Designing a minibinder against a Frankiaceae cell division protein

The target was a cell division protein from Frankiaceae, or possibly one domain of it. Its site combined a strand surface bordered by aspartates with a helix rich in leucines and acidic residues.

Target sequence: MLGKDVTAEFVVDDASSRGRITVFQICWGARDPLAVSMTLVSRPEHPALPQGSWVAPRDTLRAGLETAVGDGDVRIGPDADRRGVRLDLVHGDRQSVVVVAASSLRSFLDRTERLVPTGQEHTEQELDAVLADLLRT

Starting minibinder, 66 residues: MSEEYEEKAKKIRDAFDKFFEKKYNKYKKANENSPGLIKSYKKAIKSHFSKKFDKVIKELKEQFSQ

The predicted pose of the binder on its target:
């Protein structure tokens, strides 16, 4: 399981006819299976264009395929076209909006689940065991 | 609330705090060159586990209300 990463990349603004593409990248590693990292970057980079980095729990992204949820600076939910998923990404006083295909995000999450299934994360199991002991009457 | 409730609630809070601190310190060490990710991780994971903590405390309160 060491060194296993899952990545996906989404073109979210294609201005390649003007020499510019904006992409949304998501990455997950088996070393921290609860957390998914996301970056928004324009190629070439430009200070006036959207860019940033965010983290969301894997469970939050999965729930976002079905309903609007959020944690920290990341909100996710079905787009008006339910084939898409809308992410609202906060950095400072600004917000970026990203829409990706729901099937693509689901495929990414399914790939991470094959490596480390939801509910089988080792550190969450340790916490859950401690909580069970404390809640026992 | 009873003394037993308060003792268990404190132990639950301590368990969540220890768990969060361990996860946060591990992430921070692994991503020390990415302060934006570290900041976003802290917010997201804190928010997520605060919601889980609230659910566990609600369950504990219900046990002591029966």

The binder met the site with two helices. Each round mutated the best design so far, the incumbent. All structures and outcomes came from computer prediction, and none from experiment.

In round 1, Leu37Ile with Tyr41Val was predicted to bind far more weakly. The original residues, both on helix 2, had rested on the target's strands, leucine against Ser53 and tyrosine against Ala35 and Val55, with a hydrogen bond to target Asp32. Valine lacks tyrosine's reach and hydroxyl, a possible cause, but the variant could not be placed reliably.

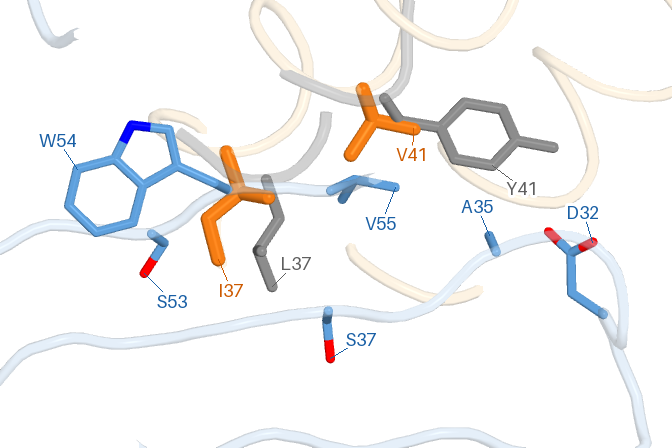
Leu37Ile and Tyr41Val laid onto the incumbent's pose near target Asp32, Ser53 and Val55, with old side chains gray, new ones orange and target residues blue. In every panel, a dashed line is a polar contact in that particular model; the text goes by what most predictions agree on, which may be fewer bonds.

Round 2, Lys51Arg, left predicted binding about the same. On helix 2, lysine had formed a salt bridge with target Asp71 and a hydrogen bond to the Gly70 backbone. Arginine engaged target Asp59 and Thr60 instead, apparently an even trade, and was not kept.

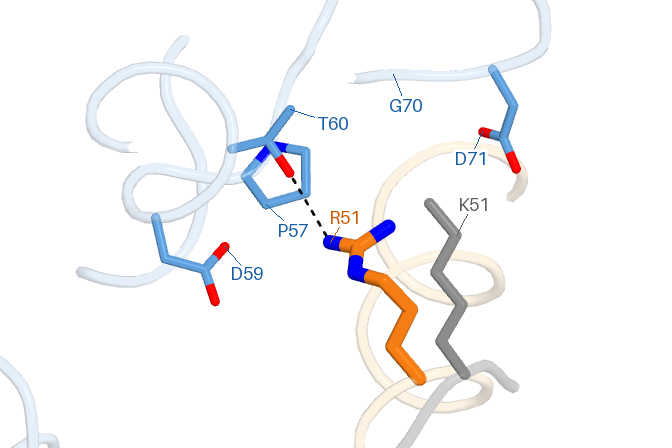
Lys51Arg among target Asp59, Thr60, Gly70 and Asp71.

Round 3 combined Tyr27Ile, Ser40Met and Ala44Tyr, and weaker binding was predicted. Methionine gave up serine's hydrogen bond to the target's Val55 backbone and lay against Asp71, while the new tyrosine met target Leu34 and Pro57. Binder position 27 was peripheral before and after. The binder shifted and its Lys43 lost a salt bridge to target Asp73, suggesting too much bulk against the strands.

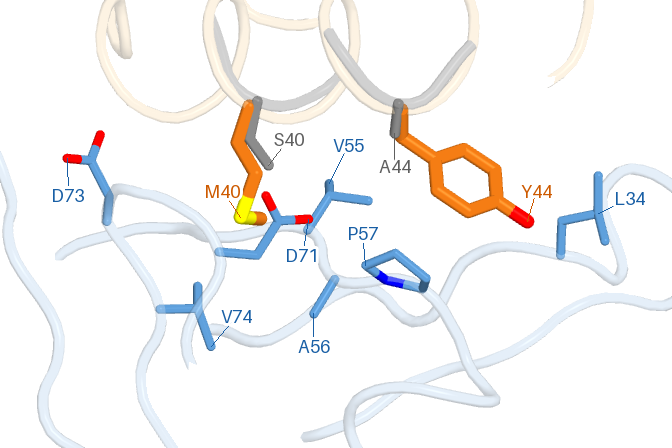
Ser40Met and Ala44Tyr near target Leu34, Pro57 and Asp71, with the old binder laid onto the new pose.

Phe19Ile, Lys23Leu and Tyr27His, in round 4, made little difference to predicted binding. On helix 1, isoleucine preserved packing against target Leu127, leucine exchanged a salt bridge with target Asp32 for contact with Thr123, and histidine stayed marginal. New packing by helix 2 may have offset the losses. The incumbent stayed.

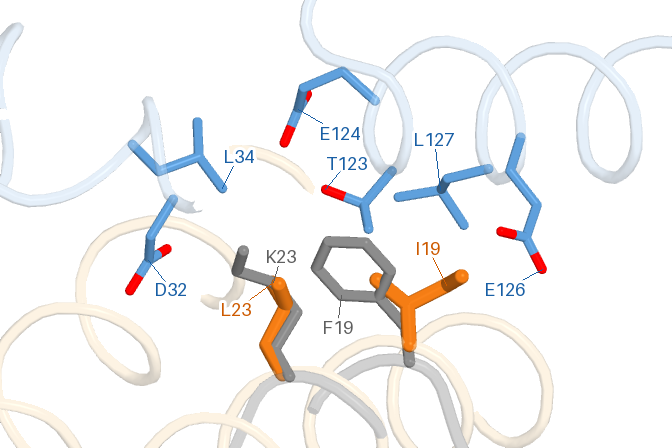
Phe19Ile and Lys23Leu beside target Asp32, Thr123 and Leu127.

The round 5 variant, Leu37Lys, Lys52Ser and Glu59Met, was expected to bind more weakly. The new lysine still reached target Ser53 and added Val55, and methionine, like glutamate, only grazed target Leu135. Serine lost the salt bridge to target Asp128, a plausible cost beside this acidic helix, though it was not tested alone.

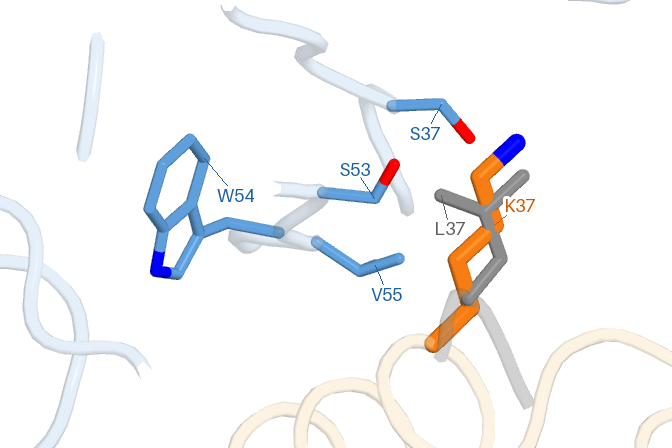
Leu37Lys beside target Ser53 and Val55.

Round 6 brought Ala15Trp, Ala44Thr and His48Lys, and predicted binding fell sharply. Both alanines had lightly brushed the target, while histidine had lain against target Pro57 and Asp71. Crowding or loss of the ring may have mattered, but without a dependable pose the cause remained open.

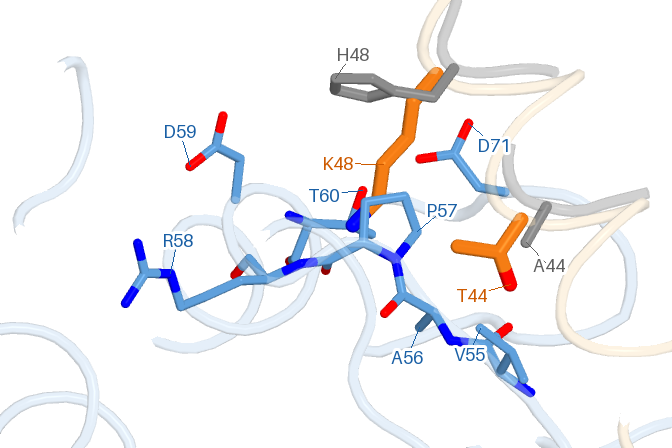
His48Lys and Ala44Thr laid onto the incumbent's pose near target Val55, Pro57 and Asp71.

With Tyr41Leu, Ser47Lys and Phe49Met, round 7 was predicted to bind more weakly. These helix 2 mutations removed tyrosine's hydrogen bond to target Asp32, serine's to Asp71, and most of phenylalanine's packing against target Leu34, Glu124 and Leu127. The binder moved, and none of the replacements made firm contact.

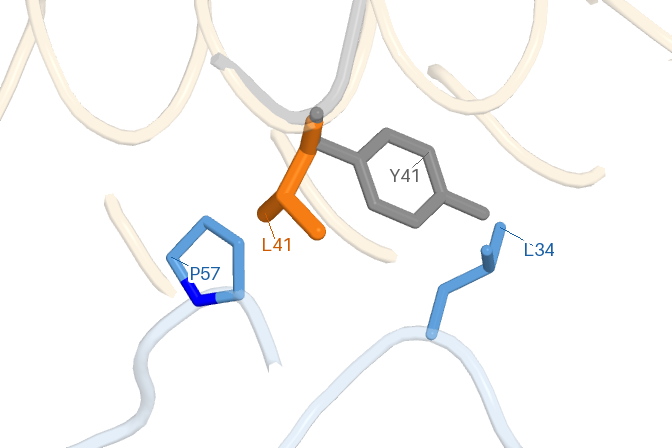
Tyr41Leu near target Leu34 and Pro57, with the old binder laid onto the new pose.

Round 8 tried Phe16Tyr, Lys23His and Ser40Gln, which weakened predicted binding. Tyrosine retained packing against target Leu127 and Leu131, and glutamine still bonded to the target's Val55 backbone. Histidine, however, swapped the salt bridge with target Asp32 for a hydrogen bond to Thr123, and binder Lys43 parted from target Asp73. The lost charge pairs may have outweighed the new contacts.

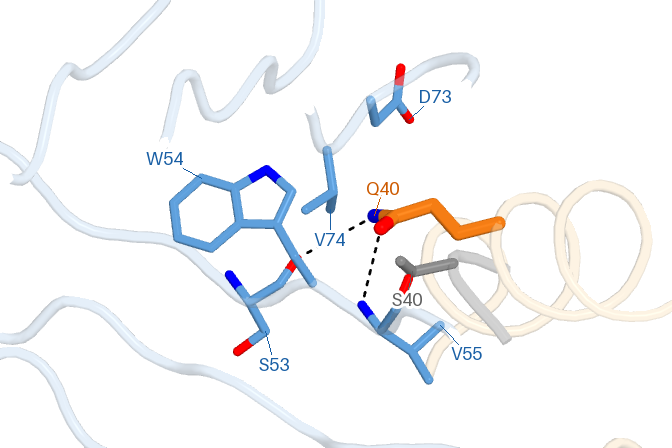
Ser40Gln beside target Ser53, Trp54, Val55 and Asp73.

In round 9, the His48Trp variant was predicted to bind more tightly and became the incumbent. Histidine had contacted target Pro57 and Asp71. Tryptophan kept Pro57, reached target Leu34 and Glu124, and hydrogen-bonded to Asp59. Its larger ring probably helped by spanning the space between the target's strands and helix. As the only mutation, it could be credited with the gain.

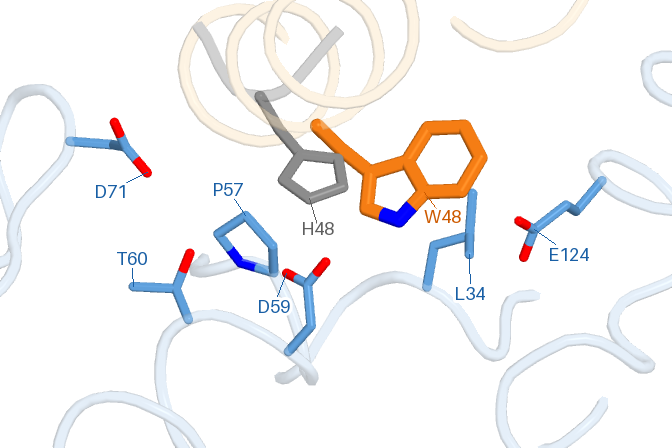
His48Trp among target Leu34, Pro57, Asp59 and Glu124.

Ser47Ala and Val56Thr, in round 10, tightened predicted binding and were carried forward. Alanine gave up a hydrogen bond to target Asp71, and threonine sat against target Leu131 as valine had. These local changes did not explain the gain, although elsewhere binder Ile12 regained target Leu134 and binder Gln63 bonded again to the target's Leu135 backbone.

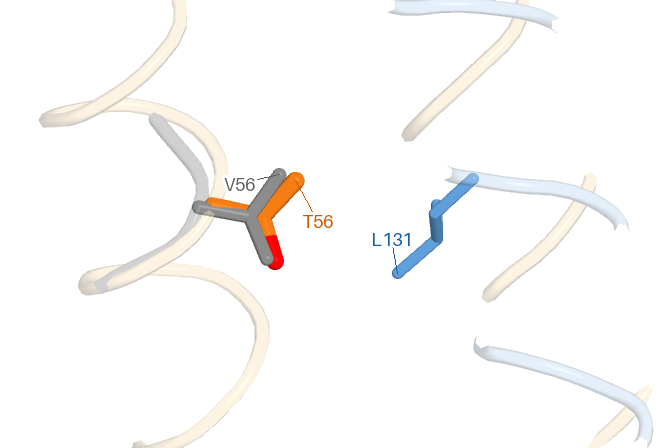
Val56Thr beside target Leu131.

Round 11 introduced Leu37Phe, Ile38Val and Lys51Arg, and tighter binding was predicted, so all were kept. Where leucine had touched target Ser53, phenylalanine spread across the target's Ser37, Thr39, Ser53, Trp54 and Val55. Valine made no lasting contact. Lysine had by then only grazed target Asp59, whereas arginine formed salt bridges with Asp59 and Asp71 and bonded to Thr60. Since Lys51Arg alone had been neutral, the flat ring on the strands seemed the likelier cause, though arginine might have contributed in this newer background.

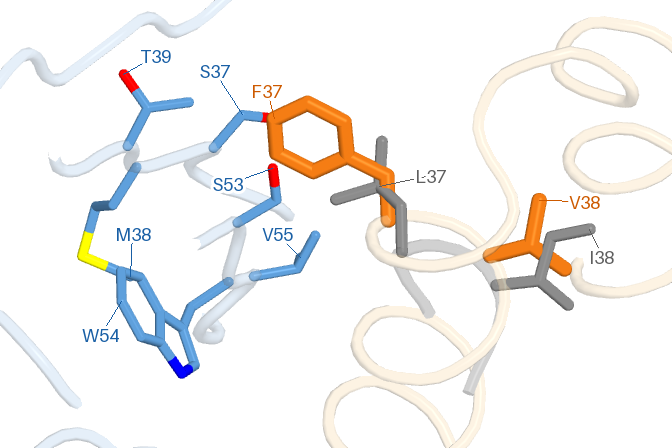
Leu37Phe and Ile38Val near target Ser37, Thr39, Ser53, Trp54 and Val55.

For round 12, Phe37Ile with Trp48Tyr, the prediction was weaker binding. Isoleucine held only target Ser53 and Val55. Tyrosine kept target Leu34 and Pro57 but lost Glu124 and the hydrogen bond to Asp59. Both changes fitted the idea that broad aromatic surfaces suited these positions.

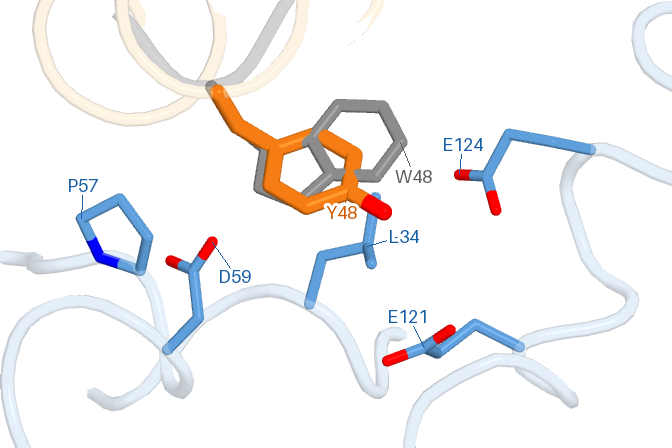
Trp48Tyr among target Leu34, Pro57, Asp59 and Glu124.

Phe16Val, Glu32Gly and Ile45Met gave round 13 a design expected to bind more tightly, and it replaced the incumbent. Flexible methionine on helix 2 settled against target Leu34 and Ala35, which isoleucine had scarcely reached. Valine on helix 1 kept target Leu131 but released Leu127, and glycine sat in a loop without stable target contact. Binder Thr56 and Glu59 also picked up target Leu135. Closer hydrophobic fit was plausible, but no mutation was isolated.

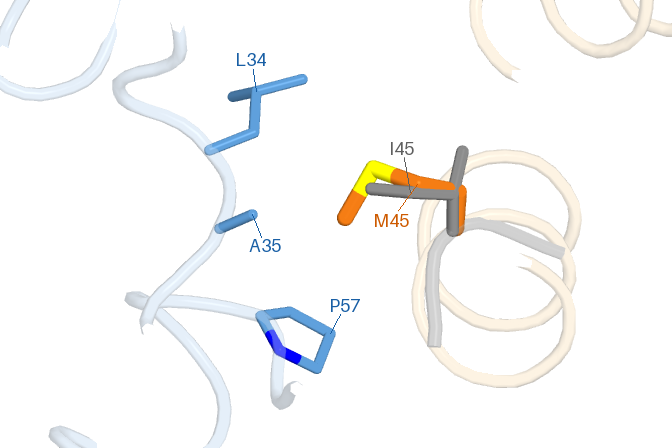
Ile45Met beside target Leu34, Ala35 and Pro57.

Round 14 tested Lys11Gln, Ala30Glu and Phe49Tyr, and the variant was predicted to bind much more weakly. Glutamine still met target Leu134, and glutamate stayed off the interface. Tyrosine kept target Leu127 and added a hydrogen bond to Glu124, but the binder shifted and its Lys23 lost target Asp32 and Leu34. Accommodating the hydroxyl may have cost more than the new bond returned.

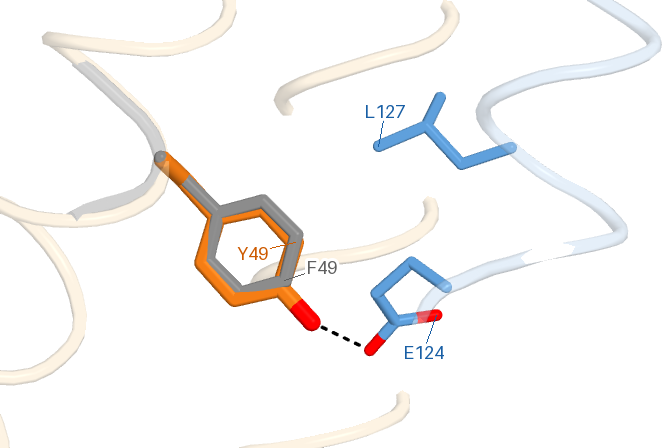
Phe49Tyr near target Glu124 and Leu127, with the old binder laid onto the new pose.

Predicted binding was essentially unchanged by Glu21Met in round 15. Neither side chain at this helix 1 position engaged the target consistently, which probably explained the result, and the mutation was dropped.

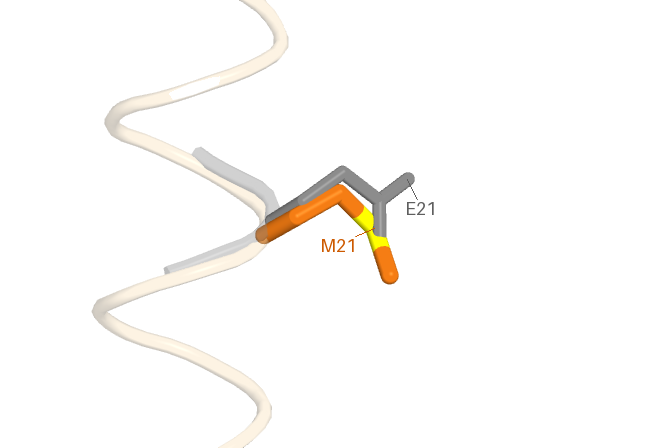
Glu21Met, with no target residue near enough to draw.

Round 16 paired Ser40Ala with Glu59Lys, and far weaker binding was predicted. Lysine touched target Leu135 as glutamate had. Alanine, lacking a hydroxyl, lost the hydrogen bond to the target's Val55 backbone and moved to Pro57. The pose changed and binder Lys23 left target Asp32, suggesting that serine had helped hold the binder in register.

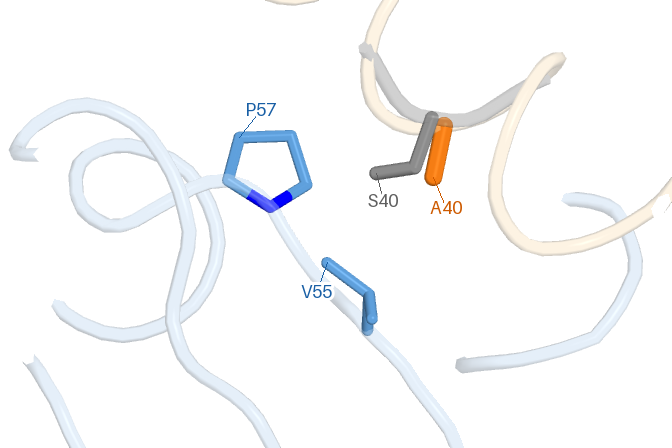
Ser40Ala near target Val55 and Pro57, with the old binder laid onto the new pose.

The best design came from round 13 and carried Phe16Val, Glu32Gly, Leu37Phe, Ile38Val, Ile45Met, Ser47Ala, His48Trp, Lys51Arg and Val56Thr. It was predicted to bind far more tightly than the start, with a confidently modelled interface.

Final sequence: MSEEYEEKAKKIRDAVDKFFEKKYNKYKKANGNSPGFVKSYKKAMKAWFSRKFDKTIKELKEQFSQ

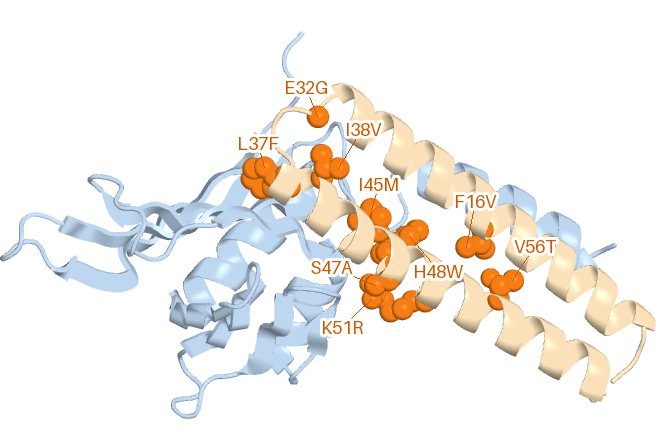
The final complex, with the target pale blue, the binder pale orange and the mutated side chains as orange spheres.

Overall, the predictions favored an interface carried by binder helix 2. They preferred large aromatics, Phe37 on the target's strands and Trp48 between target Leu34, Pro57 and Glu124, with the clearest evidence for tryptophan. Binder Ser40 and Tyr41 supplied hydrogen bonds, Ala44 stayed small, and Met45 and Phe49 added nonpolar packing. The target's helical leucines were covered by binder Ile12, Val16, Phe19, Thr56 and Leu60, while its acidic residues paired with positively charged binder Lys23, Lys43, Arg51 and Lys52.

The predictions disfavored replacing binder Ser40 or Tyr41, enlarging Ala44, shrinking Phe37 or Trp48, substituting Phe49, and removing the charge of Lys52. These cautions all came from combined mutations, so each remained an inference.